Biochemist: The target is a TrmB family transcriptional regulator sugar-binding domain-containing protein from an uncultured Clostridium species, and the binder is a minibinder of 64 residues. Every structure and every verdict on binding here comes from computed prediction; nothing has been measured at the bench.

Target sequence: MEEVATSNNKSSNETVSVDSKLKGEGDMINKAKELILNAKKEIYLSTNINLEKFKNEFMEASQRGVRITVVSLNECNTEELQIDKLYTYIDEKVKSTEDKLMMVVDGNKAMAVDKSISSENILDVITDNILIVSIINTNIENYIYLLKLRENIAFKLKDN

Starting binder sequence: MSEEEPEEEFEENQERFESVVKMLKALLKSGDKAIQAFAEAFLKLFEELREKIREEFEIAIKLD

Here is the predicted structure of the unmutated complex.
């Protein structure tokens, strides 16, 4: 029996998974890469994971004309990454080492992993349910709005 | 190009939060355990982000 050692590719009877029990960072990264590689129009990504892990997938998506918007929740080197819009949000009060990743692809498929919510409640979903996709998308948009507010505050403090 | 007033933009953001919270509460009533777990976790995440947005907006307004 061939072990499905690298991924759970045998879920042909499930089109929506809201409770994905991802095993470690590698499985989450592979699922995220899969979504990026299948994107045709646009990618919205919010994550504290080192973006360099997605370098090749971003490059290939950009070559297909996919627009890539990223909210980076951590400091990382993006110098050689093909990203169309990059926002950086770092909350010094929250030193989380737990993985956070939210992504929406083409407005019709999404992934959300957040292990920092609580020890008993781990967000772990991959879905094409339009309602859930829109909820995840709104969360990414809210980070962008929060960053605009912080930029406005920083500007006003310098003008004082 | 149309410029929104900061208070208008904030109110639109809050209305969007209210809409999503209603959707999440409806998902809590689904018969699907995985959807319920998503809704519970996401509500906590959403409320934390909503509070941070409110705090930053209040600071921005005070600096005016």
């Amino acid at each position: 029996m061939e072990e499905v050692a690298t991924s759970n590719n045998k879920s042909s009877n499930e089109t929506v998974s809201v409770d994905s029990k991802l095993k470690g960072e590698g499985d989450m990264i592979n699922k995220a890469k899969e979504l990026i590689l299948n994107a045709k129009k646009e990618i919205y990504l919010s994550t504290n994971i080192n973006l360099e892990k997605f370098k090749n997938e971003f490059m290939e998506a950009s070559q297909r004309g996919v627009r890539i918007t990223v909210v980076s929740l951590n400091e990382c080197n993006t110098e050689e990454l093909q990203i169309d819009k990059l926002y950086t949000y770092i909350d010094e009060k929250v030193k989380s080492t737990e993985d956070k990743l939210m992504m929406v692809v083409d407005g019709n498929k999404a992934m959300a992993v957040d292990k920092s919510i609580s020890s008993e409640n781990i967000l772990d979903v991959i879905t094409d349910n339009i309602l859930i996709v829109s909820i995840i998308n709104t969360n990414i948009e809210n980070y962008i709005y929060l960053l605009k507010l912080r930029e406005n505050i920083a500007f006003k403090l310098k003008d004082n | 190009m149309s410029e929104e007033e900061p208070e208008e933009e904030f109110e639109e953001n809050q209305e969007r939060f209210e809409s999503v919270v209603k959707m999440l509460k409806a998902l809590l009533k689904s018969g699907d355990k995985a959807i319920q777990a998503f809704a519970e976790a996401f509500l906590k995440l959403f409320e934390e982000l909503r509070e941070k947005i409110r705090e930053e907006f209040e600071i921005a307004i005070k600096l005016d």

The first mutant carries two replacements in the binder's helix 2, Phe42 to His and Ile53 to Val. In the parent, Phe42 lies against the target's Met102, Leu123, Ile135, Ile136 and Asn139, while Ile53 touches Asn142, Tyr145 and Leu146. How does it fare?

Structural biologist: The modelled interface deteriorates sharply, so the starting design remains the parent. His42 keeps only slight contact, with the target's Met102 and Ala112, and Val53 loses Asn142 while holding Tyr145 and Leu146. A likely reason is that histidine is smaller and more polar than phenylalanine, a poor match for a largely nonpolar pocket. The pair was tested together, though, so Val53 may share the blame.

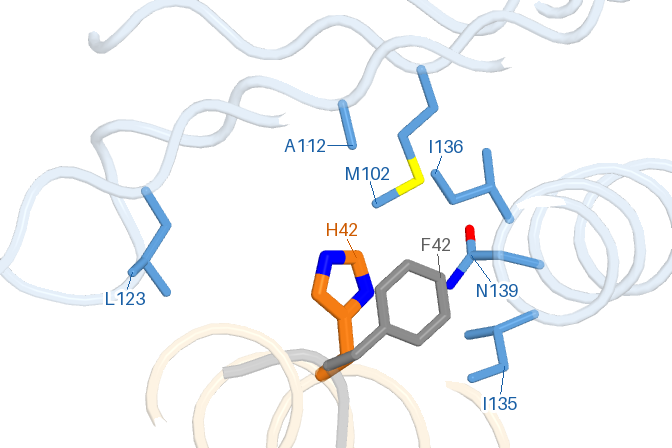
Phe42 to His in close-up, with the old side chain gray, the new one orange, and the target's residues, including Met102, Leu123, Ile135 and Ile136, blue. Throughout, dashed lines are the polar contacts of just the one model drawn; the description keeps to bonds found in a majority of the models.

Biochemist: Next, Leu49 to Tyr and Ile53 to Leu, both in helix 2. The parent's Leu49 rests on the target's Asn142 and Tyr143, and Ile53 has the contacts you just described.

Structural biologist: This mutant is inferior by the score, and the parent stands. Tyr49 keeps Asn142 but loses Tyr143, and Leu53 keeps only Tyr145. New polar contacts do appear elsewhere, among them a salt bridge from the binder's Arg16 to the target's Glu141, but they do not make up the difference. Leucine and isoleucine are equally greasy, so the shape of the side chain at position 53 may matter. The two effects can't be separated.

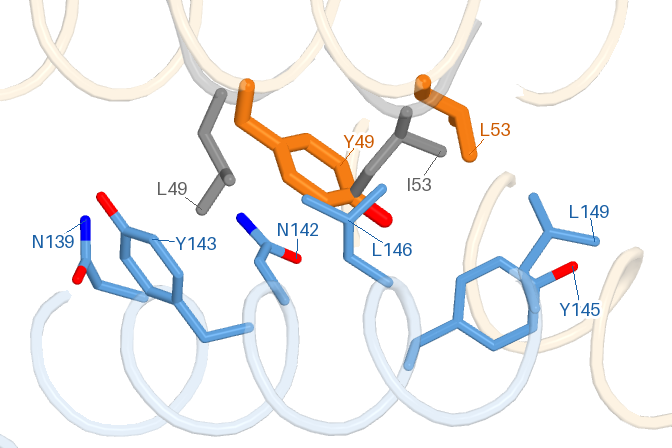
Leu49 to Tyr and Ile53 to Leu in close-up, with the target's Asn142, Tyr143, Tyr145 and Leu146 among the residues drawn.

Biochemist: Then Ala34 to Tyr and Leu45 to Arg, again in helix 2. Ala34 sits against the target's Asp19; Leu45 covers Met102, Asp114 and Ile117.

Structural biologist: By the score, nothing moves, and the replacements are not carried forward. Tyr34 finds no lasting partner on the target. Arg45 does, forming a salt bridge with Asp114 and hydrogen bonds to the backbone of Asp114 and Asn121. Opposite charges plausibly explain why arginine is accommodated beside Asp114, yet all that new bonding brings no predicted gain.

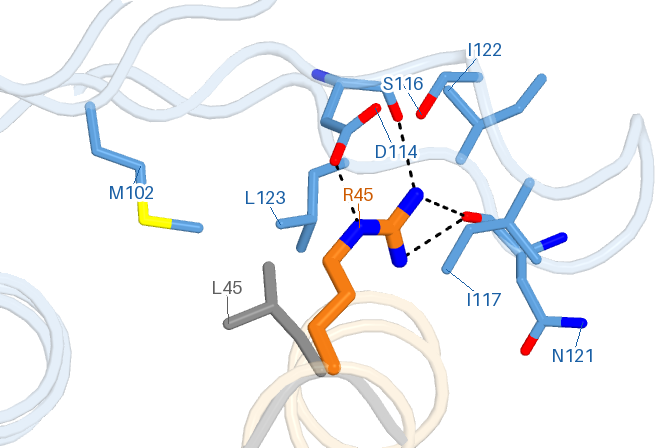
Leu45 to Arg in close-up, with the target's Met102, Asp114, Ile117 and Asn121 among the residues drawn.

Biochemist: Positions 42 and 53 come up again, now as Phe42 to Met and Ile53 to Trp. The parent residues are the same phenylalanine in its nonpolar pocket and the same isoleucine over Asn142, Tyr145 and Leu146.

Structural biologist: The modelled interface holds level, and the parent is kept. Met42 touches fewer residues than phenylalanine did, just Leu123 and Ile135. Trp53 retains Tyr145 and Leu146, adds Leu149, and hydrogen-bonds to Asn142. Methionine is nonpolar, which may be why this pocket tolerates it in this pairing.

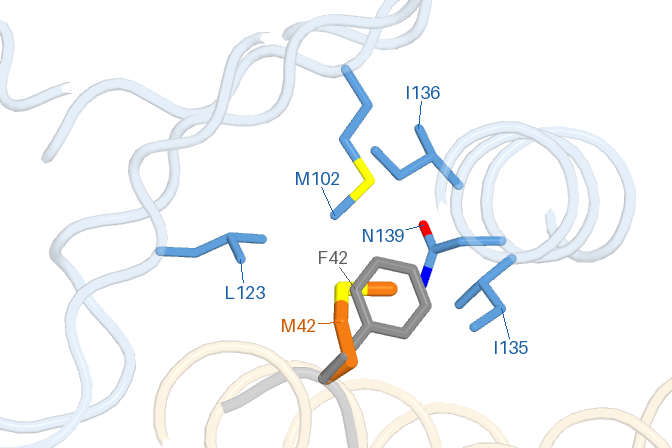
Phe42 to Met in close-up, with the target's Met102, Leu123, Ile135, Ile136 and Asn139 drawn.

Biochemist: What about Phe10 to Tyr in helix 1 with Lys52 to Arg in helix 2? Phe10 meets the target's Tyr145 through a backbone hydrogen bond. Lys52 makes a salt bridge with Asp91 and lies along Leu146.

Structural biologist: The prediction is unchanged, and so is the parent. Tyr10 keeps the backbone hydrogen bond, which doesn't come from its side chain. Arg52 keeps both the salt bridge to Asp91 and the contact with Leu146. Both lysine and arginine are positively charged, so either can answer the target's aspartate.

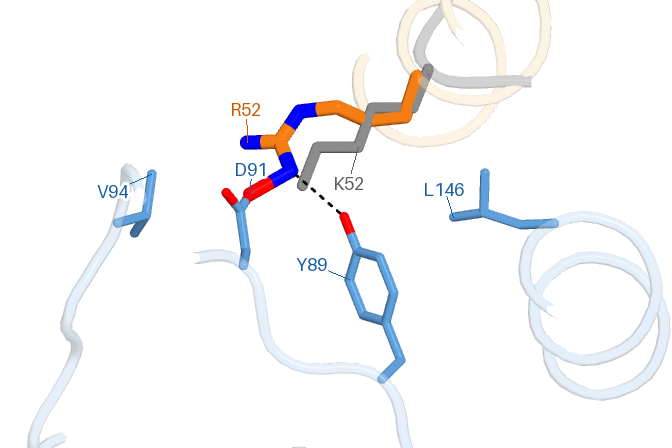
Lys52 to Arg in close-up, with the target's Tyr89, Asp91, Val94 and Leu146 drawn.

Biochemist: Val20 to Thr in helix 1 and Ile59 to Lys in helix 2 come next. Val20 touches the target's Ile135 and Thr138, and Ile59 touches Ile153.

Structural biologist: The mutant and its parent are on a par, so the starting design carries on. Thr20 keeps Ile135 and gives up Thr138; Lys59 still lies against Ile153. Threonine is close to valine in size, which may limit the cost, and the long chain of lysine can still cover some nonpolar surface.

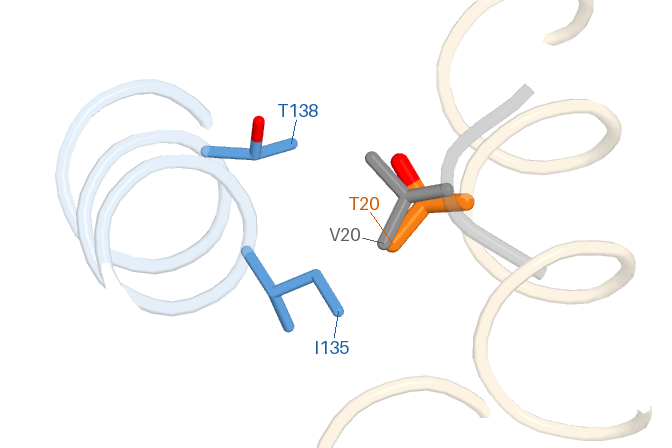
Val20 to Thr in close-up, with the target's Ile135 and Thr138 drawn.

Biochemist: Now two replacements in helix 1, Asn13 to Tyr and Met23 to His. Asn13 hydrogen-bonds to the target's Asn142 and touches Tyr145, while Met23 sits on Leu131 and Ile135.

Structural biologist: The modelled interface improves, and this mutant becomes the new parent, carrying Tyr13 and His23. Tyr13 loses the hydrogen bond but lies against both Asn142 and Tyr145. His23 keeps only Leu131. The broader aromatic surface of tyrosine may suit this spot beside the target's own tyrosine, although the gain belongs to the pair and neither replacement is isolated.

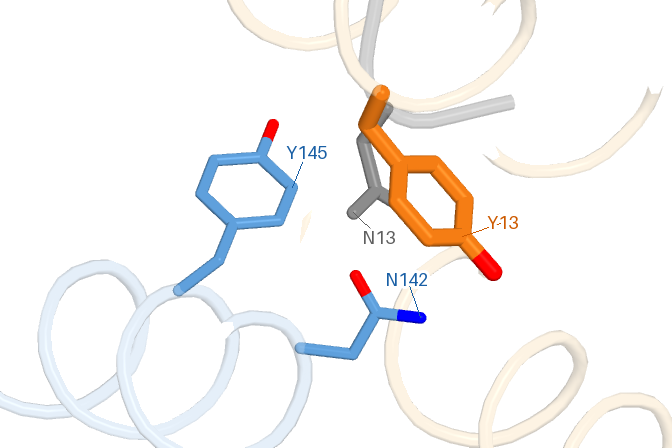
Asn13 to Tyr in close-up, with the target's Asn142 and Tyr145 drawn.

Biochemist: From that parent, Tyr13 to Trp in helix 1 joins Phe38 to Asn in helix 2. Tyr13 covers Asn142 and Tyr145; Phe38 lies among Ile132, Ile135 and Ile136 of the target.

Structural biologist: There is no real change by the score, and Tyr13 and Phe38 stay. Trp13 hydrogen-bonds to Asn142 and keeps Tyr145. Asn38 swaps the three isoleucines for Leu123. Losing that nonpolar contact would be expected to cost something, and the contacts don't settle why the total holds steady.

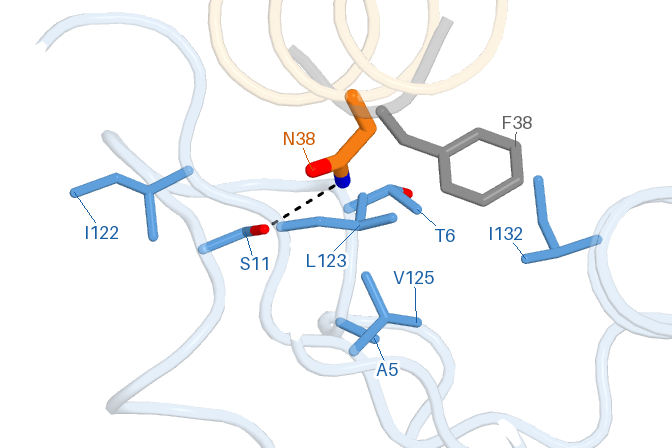
Phe38 to Asn in close-up, with the target's Ile122, Leu123, Val125 and Ile132 among the residues drawn.

Biochemist: Next are Asp32 to Ser, in the loop between the helices, and Lys44 to Phe in helix 2. Asp32 has no lasting contact with the target, and Lys44 only grazes Ile117.

Structural biologist: The outcome is flat, and the parent keeps its place. Neither Ser32 nor Phe44 settles against the target. Side chains that contribute little contact before or after replacement would be expected to have little influence, and that fits here.

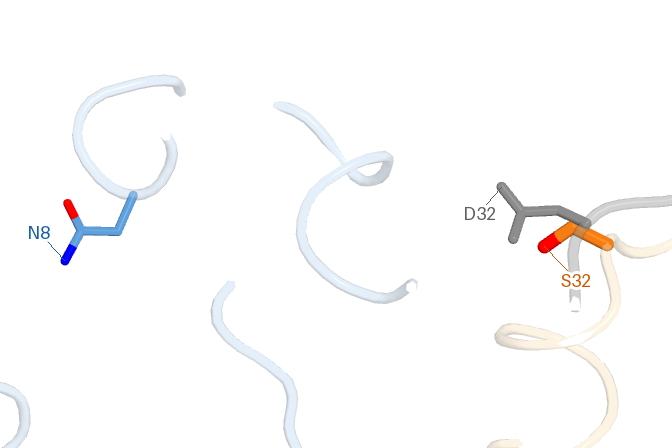
Asp32 to Ser in close-up, with the target's Asn8 drawn.

Biochemist: Phe46 to His and Phe57 to Tyr, both in helix 2, follow. Phe46 covers the target's Ile135, Thr138 and Asn139. Phe57 has only a light touch on Leu149.

Structural biologist: The modelled interface neither gains nor loses, and the replacements are dropped. His46 is left with faint contacts to Thr138 and Asn142, and Tyr57 grazes Tyr145 and Leu149. Contacts gained elsewhere, such as the binder's Phe38 on Leu123, may offset the loss at position 46, but the contacts alone don't prove it.

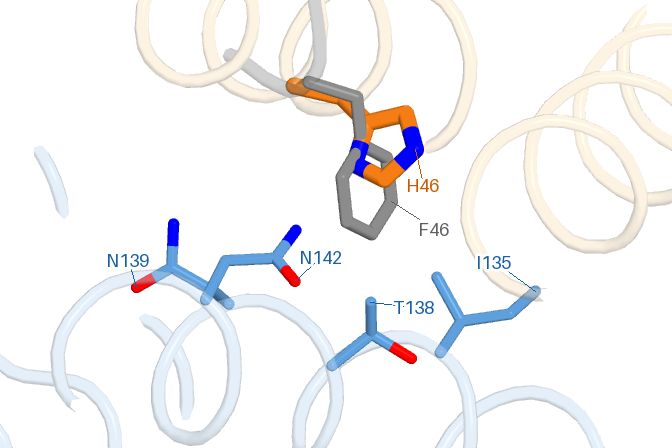
Phe46 to His in close-up, with the target's Ile135, Thr138, Asn139 and Asn142 drawn.

Biochemist: Phe42 to Met returns on the current parent, this time with Asp32 to Val in the loop. Phe42 still lies against Met102, Leu123, Ile135, Ile136 and Asn139, and Asp32 still touches nothing steadily.

Structural biologist: Again the score barely distinguishes mutant from parent, and the parent is retained. Met42 holds Met102, Ile135 and Asn139, while Val32 makes no steady contact. As before, a nonpolar side chain at position 42 appears to be acceptable, even with fewer partners than phenylalanine.

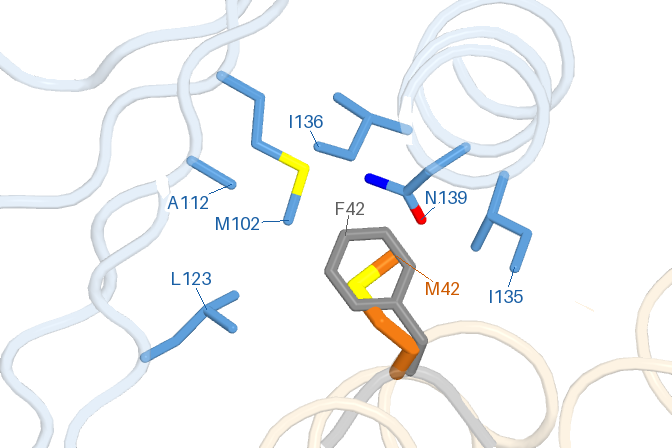
Phe42 to Met in close-up on the later parent, with the target's Met102, Ala112, Leu123 and Ile135 among the residues drawn.

Biochemist: Consider Tyr13 to Ile in helix 1 with Leu49 to Arg in helix 2. Tyr13 touches Asn142 and Tyr145, and Leu49 touches Asn142 and Tyr143.

Structural biologist: This mutant is far inferior by the score, and the parent survives intact. Ile13 keeps Tyr145 but loses Asn142. Arg49 actually gains hydrogen bonds, to Asn139 and Tyr143, and still covers Asn142 and Tyr143. So a count of contacts would mislead here. One plausible cost is burying a charge where leucine had none, but the loss of the aromatic ring at position 13 could contribute too.

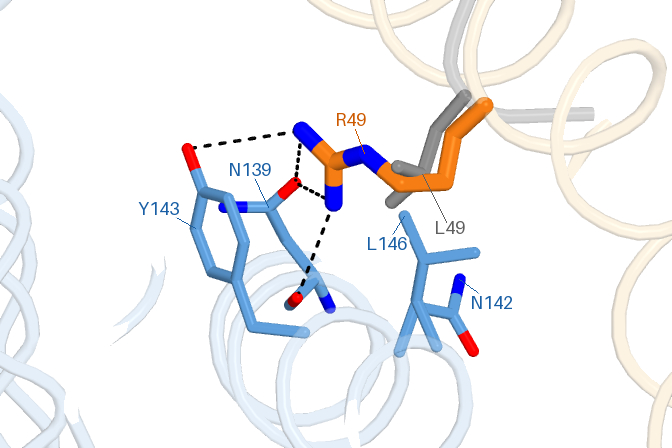
Leu49 to Arg in close-up, with the target's Asn139, Asn142, Tyr143 and Leu146 drawn.

Biochemist: Val20 to Thr is tried again in helix 1, now beside Asp64 to Phe at the binder's C-terminal end. Val20 touches Ile135 and Thr138, and Asp64 forms a salt bridge with the target's Lys156.

Structural biologist: The two designs are indistinguishable by the score, so the parent continues. Thr20 once more keeps Ile135 without Thr138. Phe64 gives up the salt bridge and only brushes Lys156. That charge pair at the chain's end seems to be worth little in the prediction.

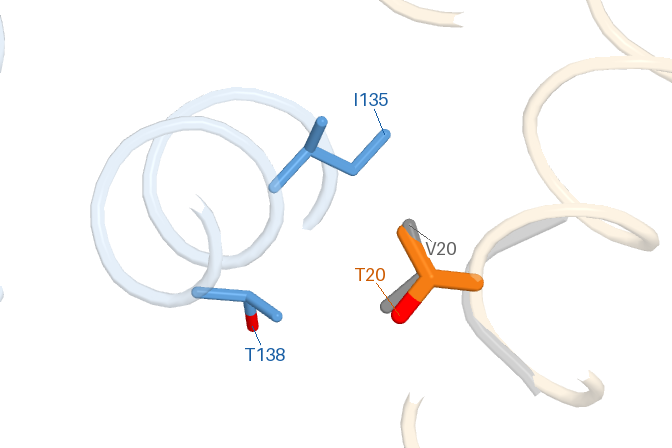
Val20 to Thr in close-up on the later parent, with the target's Ile135 and Thr138 drawn.

Biochemist: Two shortened side chains in helix 2 now: Glu56 to Asp and Leu63 to Ala. Glu56 pairs with the target's Arg150 and lies along Leu146, Leu149 and Ile153. Leu63 covers Ile153, Lys156 and Leu157.

Structural biologist: The modelled interface deteriorates badly, and neither replacement is carried forward. Asp56 preserves the salt bridge to Arg150 and most of its other contacts. Ala63 keeps only Lys156. The smaller nonpolar surface of alanine is a reasonable suspect, but no mutant tests it alone.

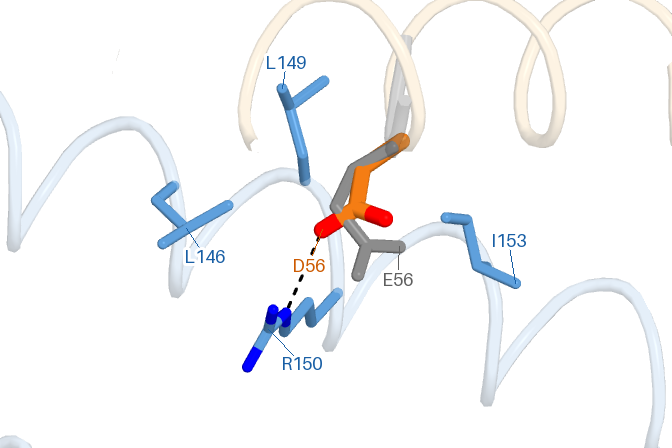
Glu56 to Asp in close-up, with the target's Leu146, Leu149, Arg150 and Ile153 drawn.

Biochemist: Leu45 to Asn and Arg54 to Lys, both in helix 2, come next. In this parent Leu45 only skims Met102 and Asn139, and Arg54 has no steady partner on the target.

Structural biologist: The score stays put, as does the parent. Asn45 forms hydrogen bonds with Asn139 and Tyr143, while Lys54 remains without a partner. Position 45 has now accepted a charged and a polar side chain without predicted benefit or harm, which is consistent with it being a tolerant site.

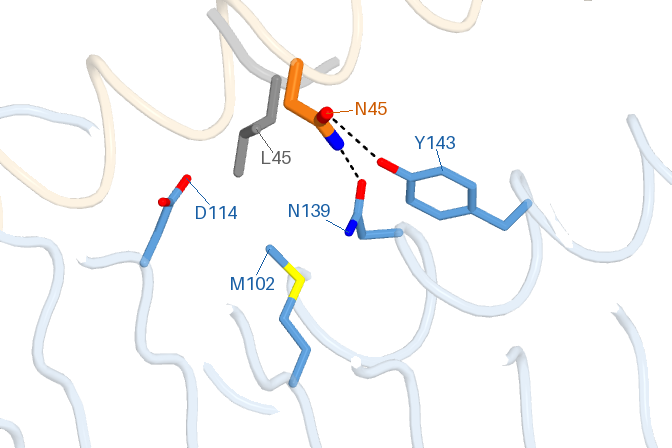
Leu45 to Asn in close-up, with the target's Met102, Asp114, Asn139 and Tyr143 drawn.

Biochemist: Then Ala37 to Thr and Ala41 to Val, also in helix 2. Ala37 has no steady contact, and Ala41 lightly touches the target's Ile117 and Leu123.

Structural biologist: This mutant is superior by the score and becomes the parent, adding Thr37 and Val41 to Tyr13 and His23. Thr37 reaches Asn121, and Val41 lies more firmly against Ile117 and Leu123. Valine's larger nonpolar surface probably suits those two residues better than alanine's, but the improvement is shared by both replacements.

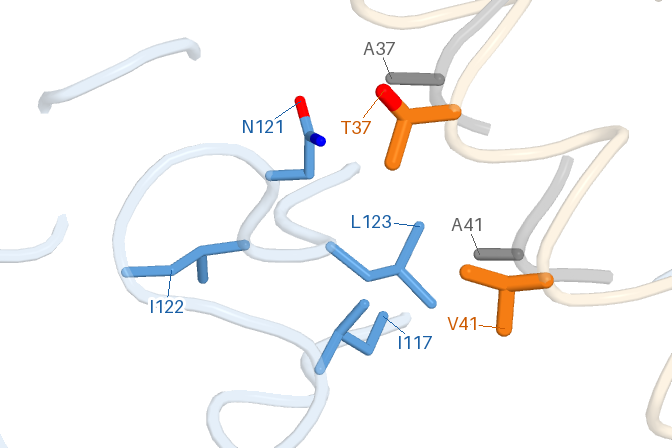
Ala37 to Thr and Ala41 to Val in close-up, with the target's Ile117, Asn121, Ile122 and Leu123 drawn.

Biochemist: On that parent, Leu49 to Glu is combined with Phe57 to Leu in helix 2. Leu49 sits on Asn142 and Tyr143; Phe57 lightly touches Tyr145 and Leu149.

Structural biologist: The modelled interface deteriorates heavily, and the parent is unchanged. Glu49 hydrogen-bonds to Asn142 but loses Tyr143, while Leu57 lies against Leu149. A charge replacing a nonpolar side chain is again a plausible cost, though Leu57 came along with it.

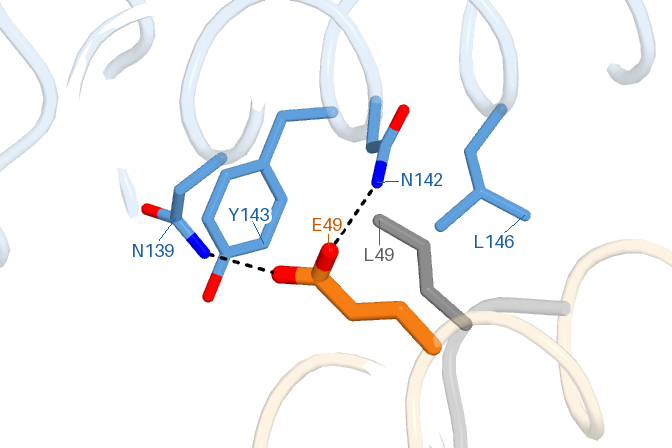
Leu49 to Glu in close-up, with the target's Asn139, Asn142, Tyr143 and Leu146 drawn.

Biochemist: Which design stands at the end?

Structural biologist: The mutant with Tyr13, His23, Thr37 and Val41 is the overall best, and its modelled interface is far superior to the starting design's by the score.

Final binder sequence: MSEEEPEEEFEEYQERFESVVKHLKALLKSGDKAIQTFAEVFLKLFEELREKIREEFEIAIKLD

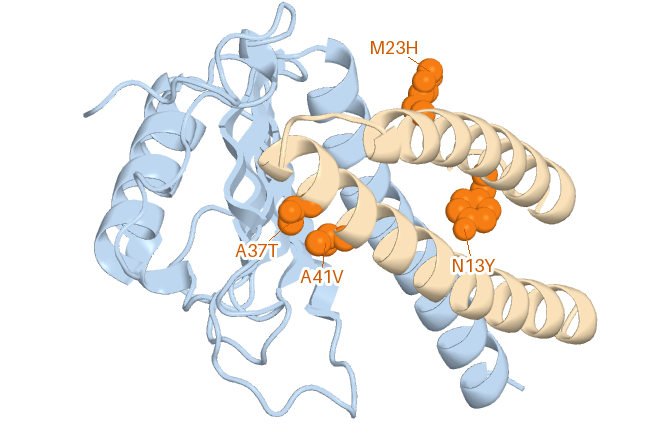
The whole final complex, with the target pale blue, the binder pale orange, and the side chains that differ from the start shown as orange spheres.

Biochemist: What, then, does this target want from a binder?

Structural biologist: The predictions favor a nonpolar face on helix 2. Position 42 should be phenylalanine, or methionine at no clear cost, against Met102, Leu123 and Ile135; the histidine mutant fared far worse. Position 49 favors leucine over Asn142 and Tyr143, since the tyrosine, arginine and glutamate mutants all lost ground, each with a partner replacement. At position 53, isoleucine is a sound choice and tryptophan was tolerated, whereas valine and leucine appeared only in losing pairs.

Biochemist: And around that core?

Structural biologist: An aromatic side chain at position 13 is favored beside Asn142 and Tyr145: tyrosine came in with a gain, tryptophan held level, and isoleucine appeared in a heavy loss. Valine at 41 and threonine at 37 improved the prediction together. A positive charge at 52 suits the target's Asp91. Keeping Glu56 and Leu63 is prudent, since shortening both was costly. Positions 20 and 45 look forgiving. Above all, avoid putting a charge at position 49, even when it brings new hydrogen bonds.